Designing a nanobody against a DUF2867 protein

The target is a DUF2867 domain-containing protein from Actinomycetota, possibly just one domain of it.

Target sequence: MEQLSYIDEHVIRIDAPPSRVWDGLRHYVDGFLRSAEHNALGFLLGARPRAGFAIGGVDPEMQLTLTGQHRFSRYELVFELAEARDGGTQLRAQTYADFPGLRGRIYRALVIGTRGHVVATNHILHSVKRQIVGKH

Starting nanobody (the binder), numbered sequentially along the chain: DVQLVESGGGVVQPGGSLRLSCVASGYTVSDSSQGWYRQAPGKEREKVAHIFRSGTPDYADSAKGRFTISRDESKNTVYLQMNSLRPEDTAAYYCRAYIVSLSEYYWGQGTLVTVSS

The two are predicted to dock like this:
């Protein structure tokens, strides 16, 4: 199995214990995967699974892994939950990917170089936080 | 091939200290998360400590304030420093890693810790 390279990570703090953050994360991801099955961009990229991600690994209240691939990239998105000193939770999203061949390298430049994945990742983190602690 | 080899277990008196080591091969410890788990006879395996890829530690209530998890990237090794040991810490201790590139969990074979007078 070819190794995926670490790309980056993003973190937010949520004022709730890991068990509540975990439930919110699972709820958000399950909904996201259902709606993403109809994503035209994923279809055009040849995403497998069709939703763009499948759940790869589950370590309740600690880690959730999403995996996927398409024409230009293989990738994993790893969510880590750590208890903060003040009783809240640090939710980290870590991106791993490879971009095989020349087409993959061009795609990487367009996606990573424009920071599109940063915007998407932070949107996920913020959406989970809104579900748990309210609209702030 | 991914392997995790634990060492450092032994017999120690209450109040004593031990440092467990988990030497990893087949992957780089800084690219993944690792943890220490323990299982006493007749009990379920339970988390003791976890270190996320970021380096952030997480501890079970039974370990807080007494145990410290850490990594040494140069030796590709994960440690568990156990202080103020009690008889109830007696168990087999296992290293676990989640290898992101393989999307799999791996376990070591364990090292025995016995705390008795």
């Amino acid at each position: 199995m070819e190794q995926l390279s670490y790309i980056d990570e993003h973190v937010i703090r949520i004022d709730a214990p890991p068990s509540r953050v975990w439930d919110g994360l699972r709820h958000y991801v399950d909904g996201f995967l259902r709606s993403a099955e109809h994503n035209a961009l994923g279809f055009l990229l040849g995403a497998r699974p069709r939703a763009g991600f499948a759940i790869g690994g589950v370590d309740p209240e600690m880690q959730l892994t999403l995996t996927g691939q398409h024409r230009f990239s293989r990738y994993e998105l790893v969510f880590e939950l750590a208890e903060a000193r003040d009783g809240g939770t640090q939710l980290r999203a870590q991106t791993y990917a490879d971009f095989p061949g020349l087409r993959g390298r061009i795609y990487r430049a367009l996606v990573i170089g424009t920071r599109g994945h940063v915007v998407a990742t932070n949107h996920i983190l913020h959406s989970v936080k809104r579900q748990i602690v309210g609209k702030h | 091939d991914v392997q995790l080899v634990e060492s450092g277990g032994g017999v120690v008196q209450p109040g004593g200290s031990l440092r467990l080591s988990c030497v990893a091969s087949g992957y780089t410890v800084s690219d993944s998360s690792q943890g220490w788990y323990r299982q006493a006879p007749g009990k379920e395996r339970e988390k003791v400590a976890h270190i996320f890829r970021s380096g952030t530690p997480d501890y079970a209530d039974s370990a807080k304030g007494r145990f410290t998890i850490s990594r040494d990237e140069s030796k590709n090794t994960v440690y568990l420093q156990m202080n103020s040991l009690r008889p109830e810490d007696t168990a087999a201790y296992y290293c676990r890693a989640y290898i992101v590139s393989l999307s799999e969990y791996y376990w070591g074979q364990g090292t025995l810790v016995t705390v008795s007078s």

All structures and binding outcomes here are computed predictions, not measurements.

1. Q: Is the binder with D58Y and Y98Q a poorer binder than the starting design?

A: Yes, it is predicted to be poorer. Position 58 sits in CDR2 and position 98 in CDR3. Neither sequence settles reliably on the target, so there are no contacts to explain the drop or pin it on one mutation. The starting sequence remains the working design.

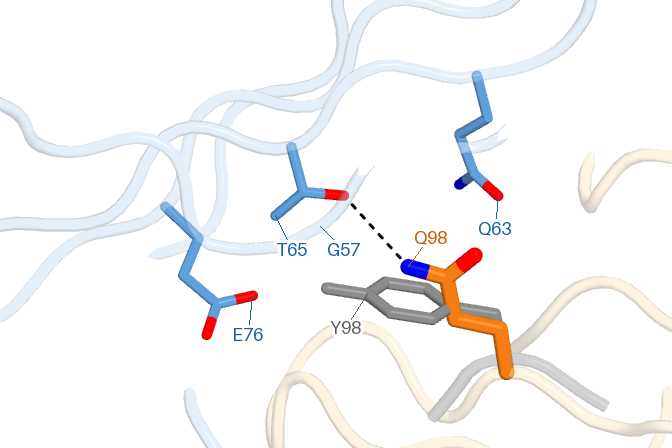
Y98Q near target G57, Q63, T65 and E76, with the old side chain in gray, the new one in orange and target residues in blue. Throughout, dashed lines are the polar contacts of just the one model drawn; the text counts only contacts that most of the models share.

2. Q: What about Y98F and S103N, both in CDR3? Worth it?

A: Probably, yes: a gain in binding is predicted. The binder now finds a credible position on the target. F98 lies against the strand formed by target G57, V58 and D59, while N103 hydrogen-bonds to the backbone of target V58. A flat ring can sit close over glycine, and an amide suits an exposed backbone edge, so either could contribute. Both mutations enter the working design.

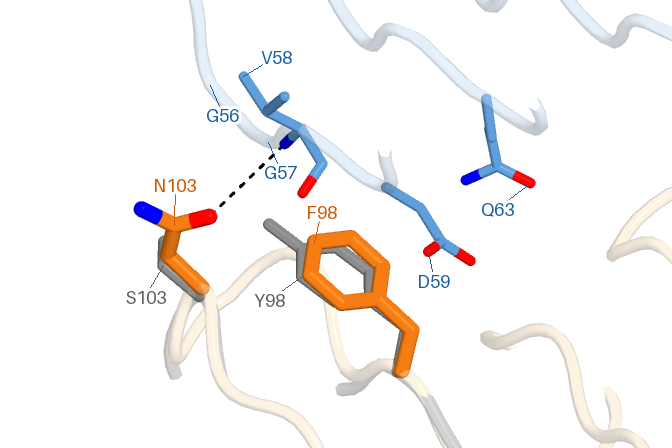
Y98F and S103N near target G57, V58 and D59, with the old binder laid onto the new pose.

3. Q: Plainly, does R53K help or harm binding?

A: Neither, really, in the prediction. In CDR2, R53 forms a salt bridge with target E76 and rests against target Y96. Lysine does both as well, and binder F52 picks up a contact with target A82. A positive charge on a long side chain seems to be enough here. The working design keeps R53.

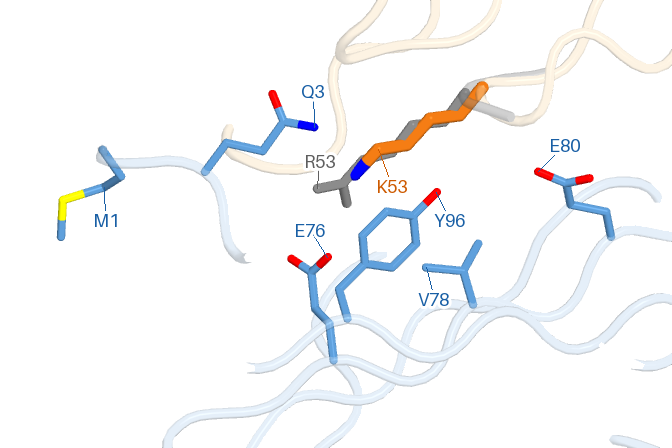
R53K near target E76, V78, E80 and Y96.

4. Q: Does combining R53K with T56D make a poorer binder than the working design?

A: Yes, much poorer by prediction. The binder no longer has a dependable placement. Since R53K alone made little difference, suspicion falls on T56D, also in CDR2. The original threonine only grazes target E80 and R92. Aspartate could in principle pair with the arginine, but it may instead put a negative charge too near the glutamate. Neither mutation is kept.

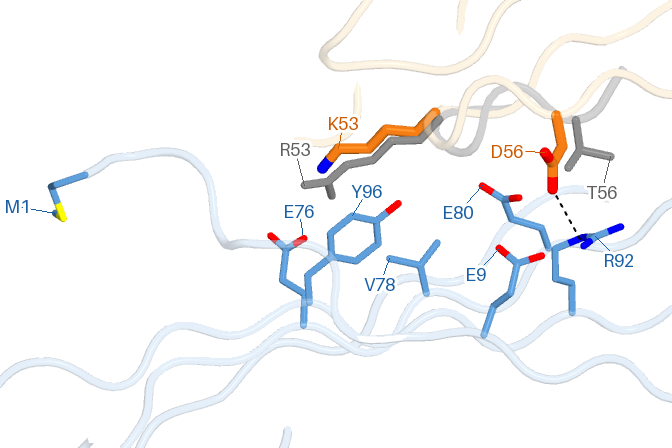
R53K and T56D near target E76, E80, R92 and Y96.

5. Q: Is it worth making S33L in CDR1 together with F98L in CDR3?

A: Probably not, as binding is predicted to fall sharply. Beforehand, S33 brushes target D59 and Q63, and F98 covers target G57 to D59. With both leucines, the complex becomes too uncertain to read. One leucine may crowd a polar spot, or the other may be a poor substitute for a flat ring, but this design cannot separate the two. S33 and F98 stay.

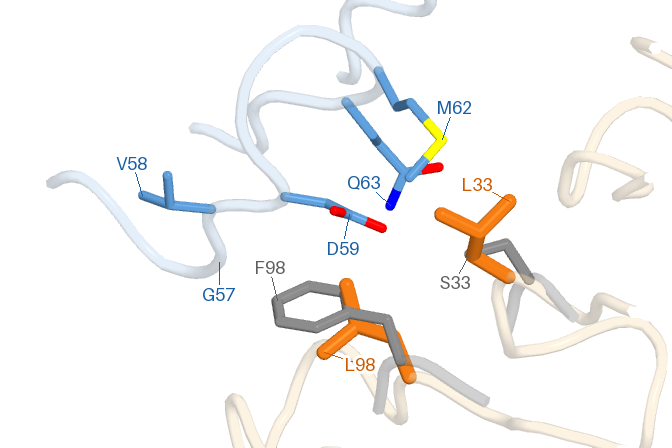
S33L and F98L near target G57, V58, D59, M62 and Q63.

6. Q: Does F52G help or harm?

A: It harms predicted binding. The F52 ring in CDR2 presses against target M62 and E80, and with glycine there the model cannot place the binder with confidence. Removing the side chain probably gives up useful buried surface, and it may also loosen the loop. The working design retains F52.

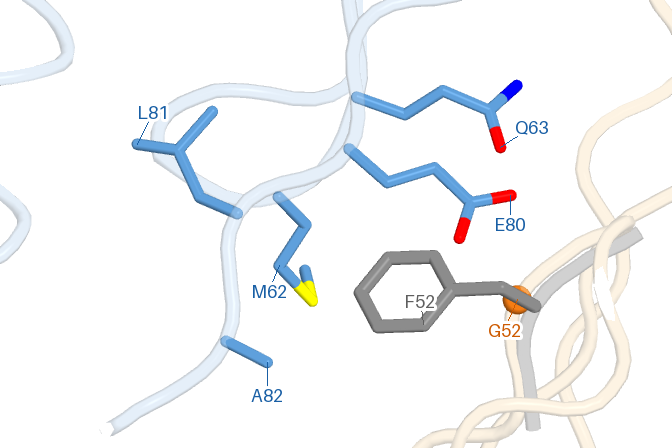
F52G near target M62, E80, L81 and A82.

7. Q: Is the T56Y variant a poorer binder than the working design?

A: No, it is predicted to be a better one. Where threonine hardly reaches target E80 and R92, tyrosine packs against target A82 and R92 and hydrogen-bonds to target Q90. Binder F52 also gains contact with target A82. The likely advantage is a larger, uncharged side chain that offers both a ring for packing and a polar tip. T56Y is carried forward.

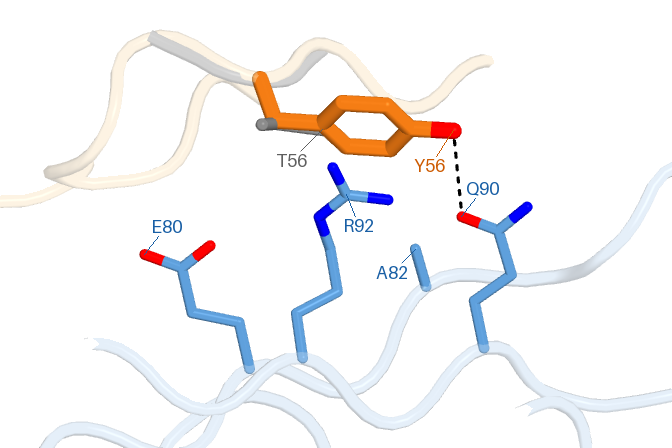
T56Y near target E80, A82, Q90 and R92.

8. Q: How about S54G in CDR2 with F98W in CDR3? Worth a try?

A: Probably not; a large loss of binding is expected. S54 hydrogen-bonds to target E80 and Q94, also using its backbone for E80, whereas glycine keeps only a faint touch on Q94. The bulkier W98 still meets target G57, but trades V58 and D59 for Q63. Both loops give up contacts, so the loss cannot be assigned to either mutation. Both are dropped.

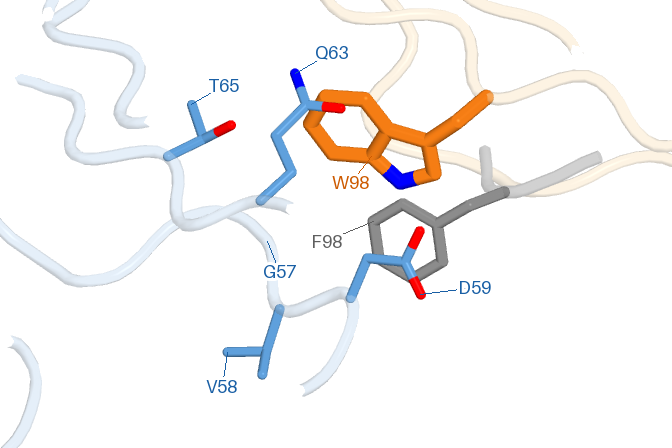
F98W near target G57, V58, D59, Q63 and T65.

9. Q: Do F52W and Y56E together help or harm binding?

A: They harm it badly in the model. In the working design, F52 nestles against target M62, E80, L81 and A82, and Y56 engages target A82, Q90 and R92. The variant has no trustworthy binding position. Tryptophan may be too large for its space, and glutamate swaps a ring for a negative charge near an acidic surface. Either could be responsible, and neither is adopted.

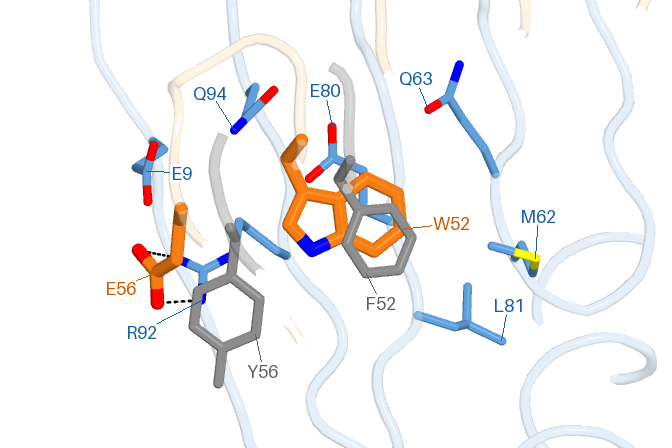
F52W and Y56E near target E9, M62, E80, L81 and R92.

10. Q: With Y56Q and D58R, both in CDR2, is the binder poorer than the working design?

A: Yes, it is predicted to be far poorer. Y56 and D58 both lean on target A82, and once they are replaced the binder's placement becomes uncertain. Glutamine lacks the tyrosine's broad face, while arginine is longer than aspartate and opposite in charge. Their separate effects are unknown. The working design is unchanged.

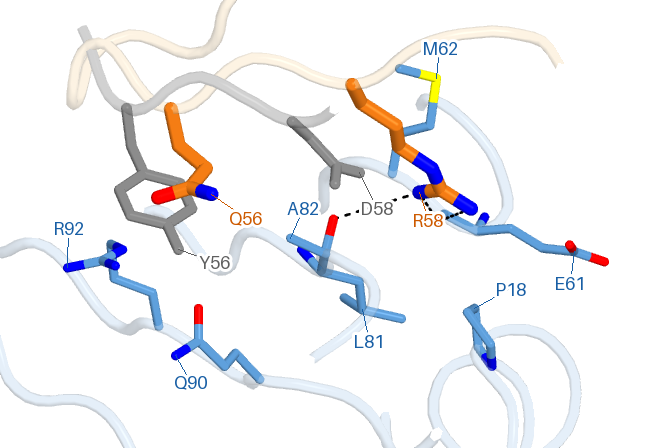
Y56Q and D58R near target M62, A82, Q90 and R92.

11. Q: Would H50F be worth making?

A: Probably not, since predicted binding falls steeply. At this CDR2 position, histidine and phenylalanine both contact target M62. The visible loss is elsewhere, as binder R53 comes away from target Y96, and that hardly explains so large a drop. Histidine's smaller size or polar nitrogens may help hold the loop in shape. H50 stays.

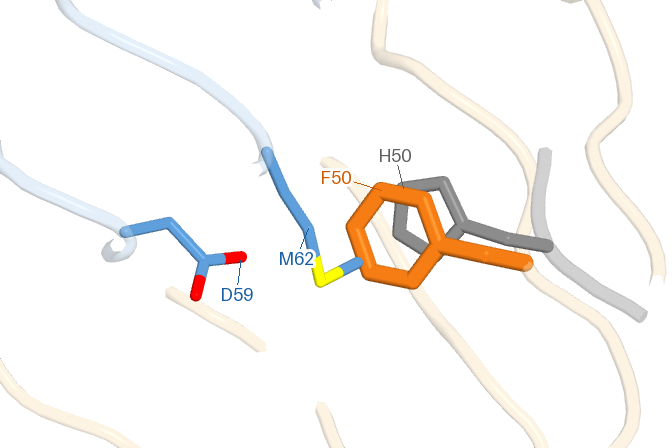
H50F near target D59 and M62.

12. Q: In plain terms, does S54R help or harm?

A: It helps, according to the prediction. Serine's hydrogen bonds to target E80 and Q94 disappear, and arginine instead lies against target Y6 and Y96. Binder Y56 leaves target A82 and Q90 to pack against and hydrogen-bond with target E9, while binder F52 also loses A82. Arginine's long chain and flat, charged end suit aromatic neighbors, so the new contacts plausibly outweigh those surrendered. S54R joins the working design.

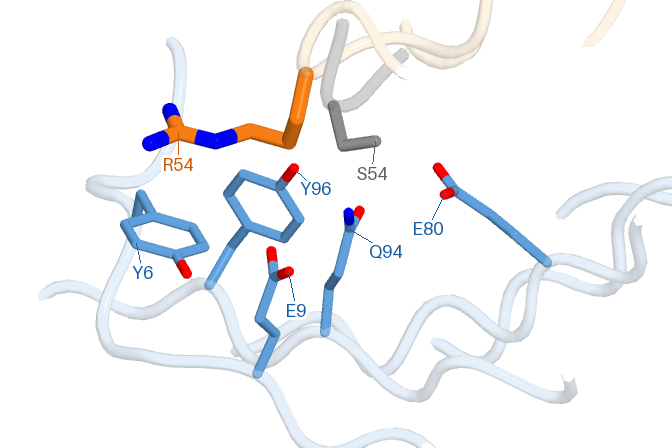
S54R near target Y6, E9, E80, Q94 and Y96.

13. Q: Does E104S leave a poorer binder than the working design?

A: No, the two are predicted to be about equivalent. Although position 104 is in CDR3, neither glutamate nor serine makes a lasting contact with the target. That is probably why removing the charge matters so little. E104 is retained.

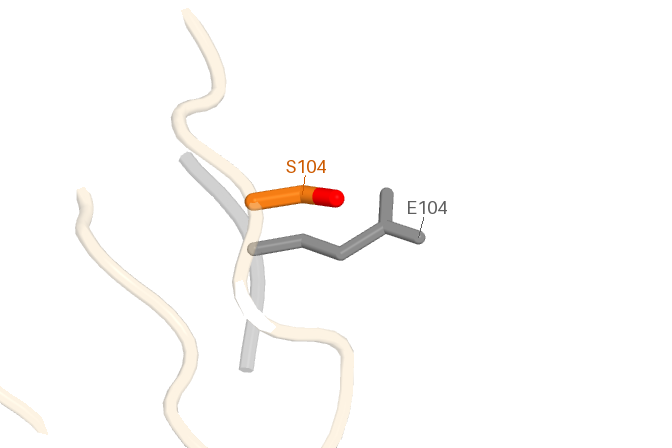
E104S, with no target residue close enough to be drawn.

14. Q: And V100P in CDR3? Is that worthwhile?

A: Probably not; binding is expected to weaken. Proline touches target T65 just as valine does. Binder F52 even regains target A82, and binder N103 adds packing against target G57, so the contacts do not account for the decline. Proline restricts the backbone and removes an amide hydrogen, which may strain the loop. The working design keeps V100.

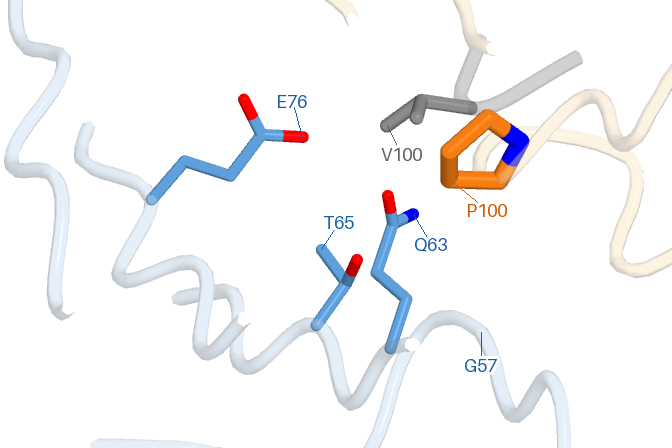
V100P near target G57, Q63, T65 and E76.

15. Q: Does Q34E help or harm binding?

A: Neither, really: little change is predicted. This CDR1 residue has no persistent contact with the target as either glutamine or glutamate, so the added charge seems to have little to act on. Q34 stays.

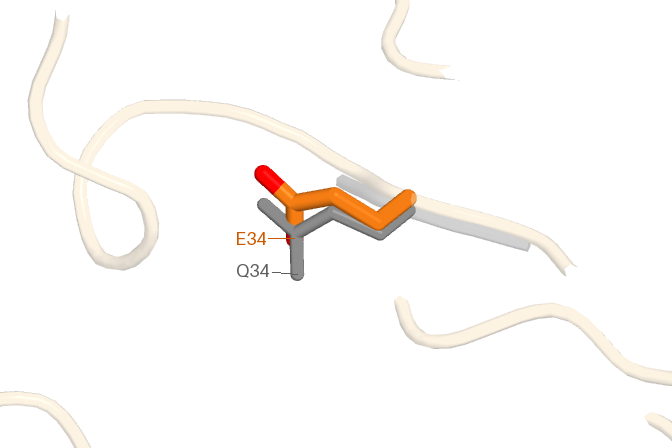
Q34E, with no target residue near enough to appear.

The best design overall is design 12, which carries S54R, T56Y, Y98F and S103N. It is predicted to bind far better than the starting nanobody, though confidence in its modelled interface is only moderate.

Final sequence: DVQLVESGGGVVQPGGSLRLSCVASGYTVSDSSQGWYRQAPGKEREKVAHIFRRGYPDYADSAKGRFTISRDESKNTVYLQMNSLRPEDTAAYYCRAFIVSLNEYYWGQGTLVTVSS

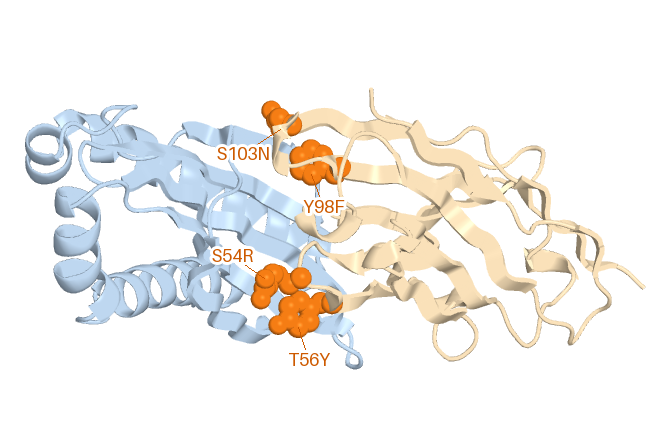
The whole final complex, with the target in pale blue, the binder in pale orange and the side chains that differ from the start as orange spheres.

So what does this target want? The predictions favor a binder that covers its acidic, partly aromatic strands with rings and well-placed positive charges. CDR2 carries much of the interface. It favors histidine at 50 against target M62, phenylalanine at 52 against target E80, and arginine or lysine at 53 to pair with target E76. Arginine at 54 suits target Y6 and Y96, and tyrosine at 56 suits target E9 and R92.

In CDR3, the favored arrangement has F98 over target G57 to D59 and V100 on target T65, with R96 and Y105 also meeting target D59. N103 arrived together with F98, but its hydrogen bond is not among the final contacts, so its own value is uncertain. At the margins, binder D31 touches target Q3 and framework K64 forms a salt bridge with target E83. Binder D58 contacts target A82 and the backbone of E83, although both it and binder D61 bring like charge close to that glutamate.

The predictions argue against glycine at 52, phenylalanine at 50, proline at 100 and probably an acidic residue at 56. Replacing F98 with leucine or tryptophan looks risky too, though both were tried only alongside another mutation. The changes at 34 and 104, which lack steady contact with the target, offer no predicted benefit.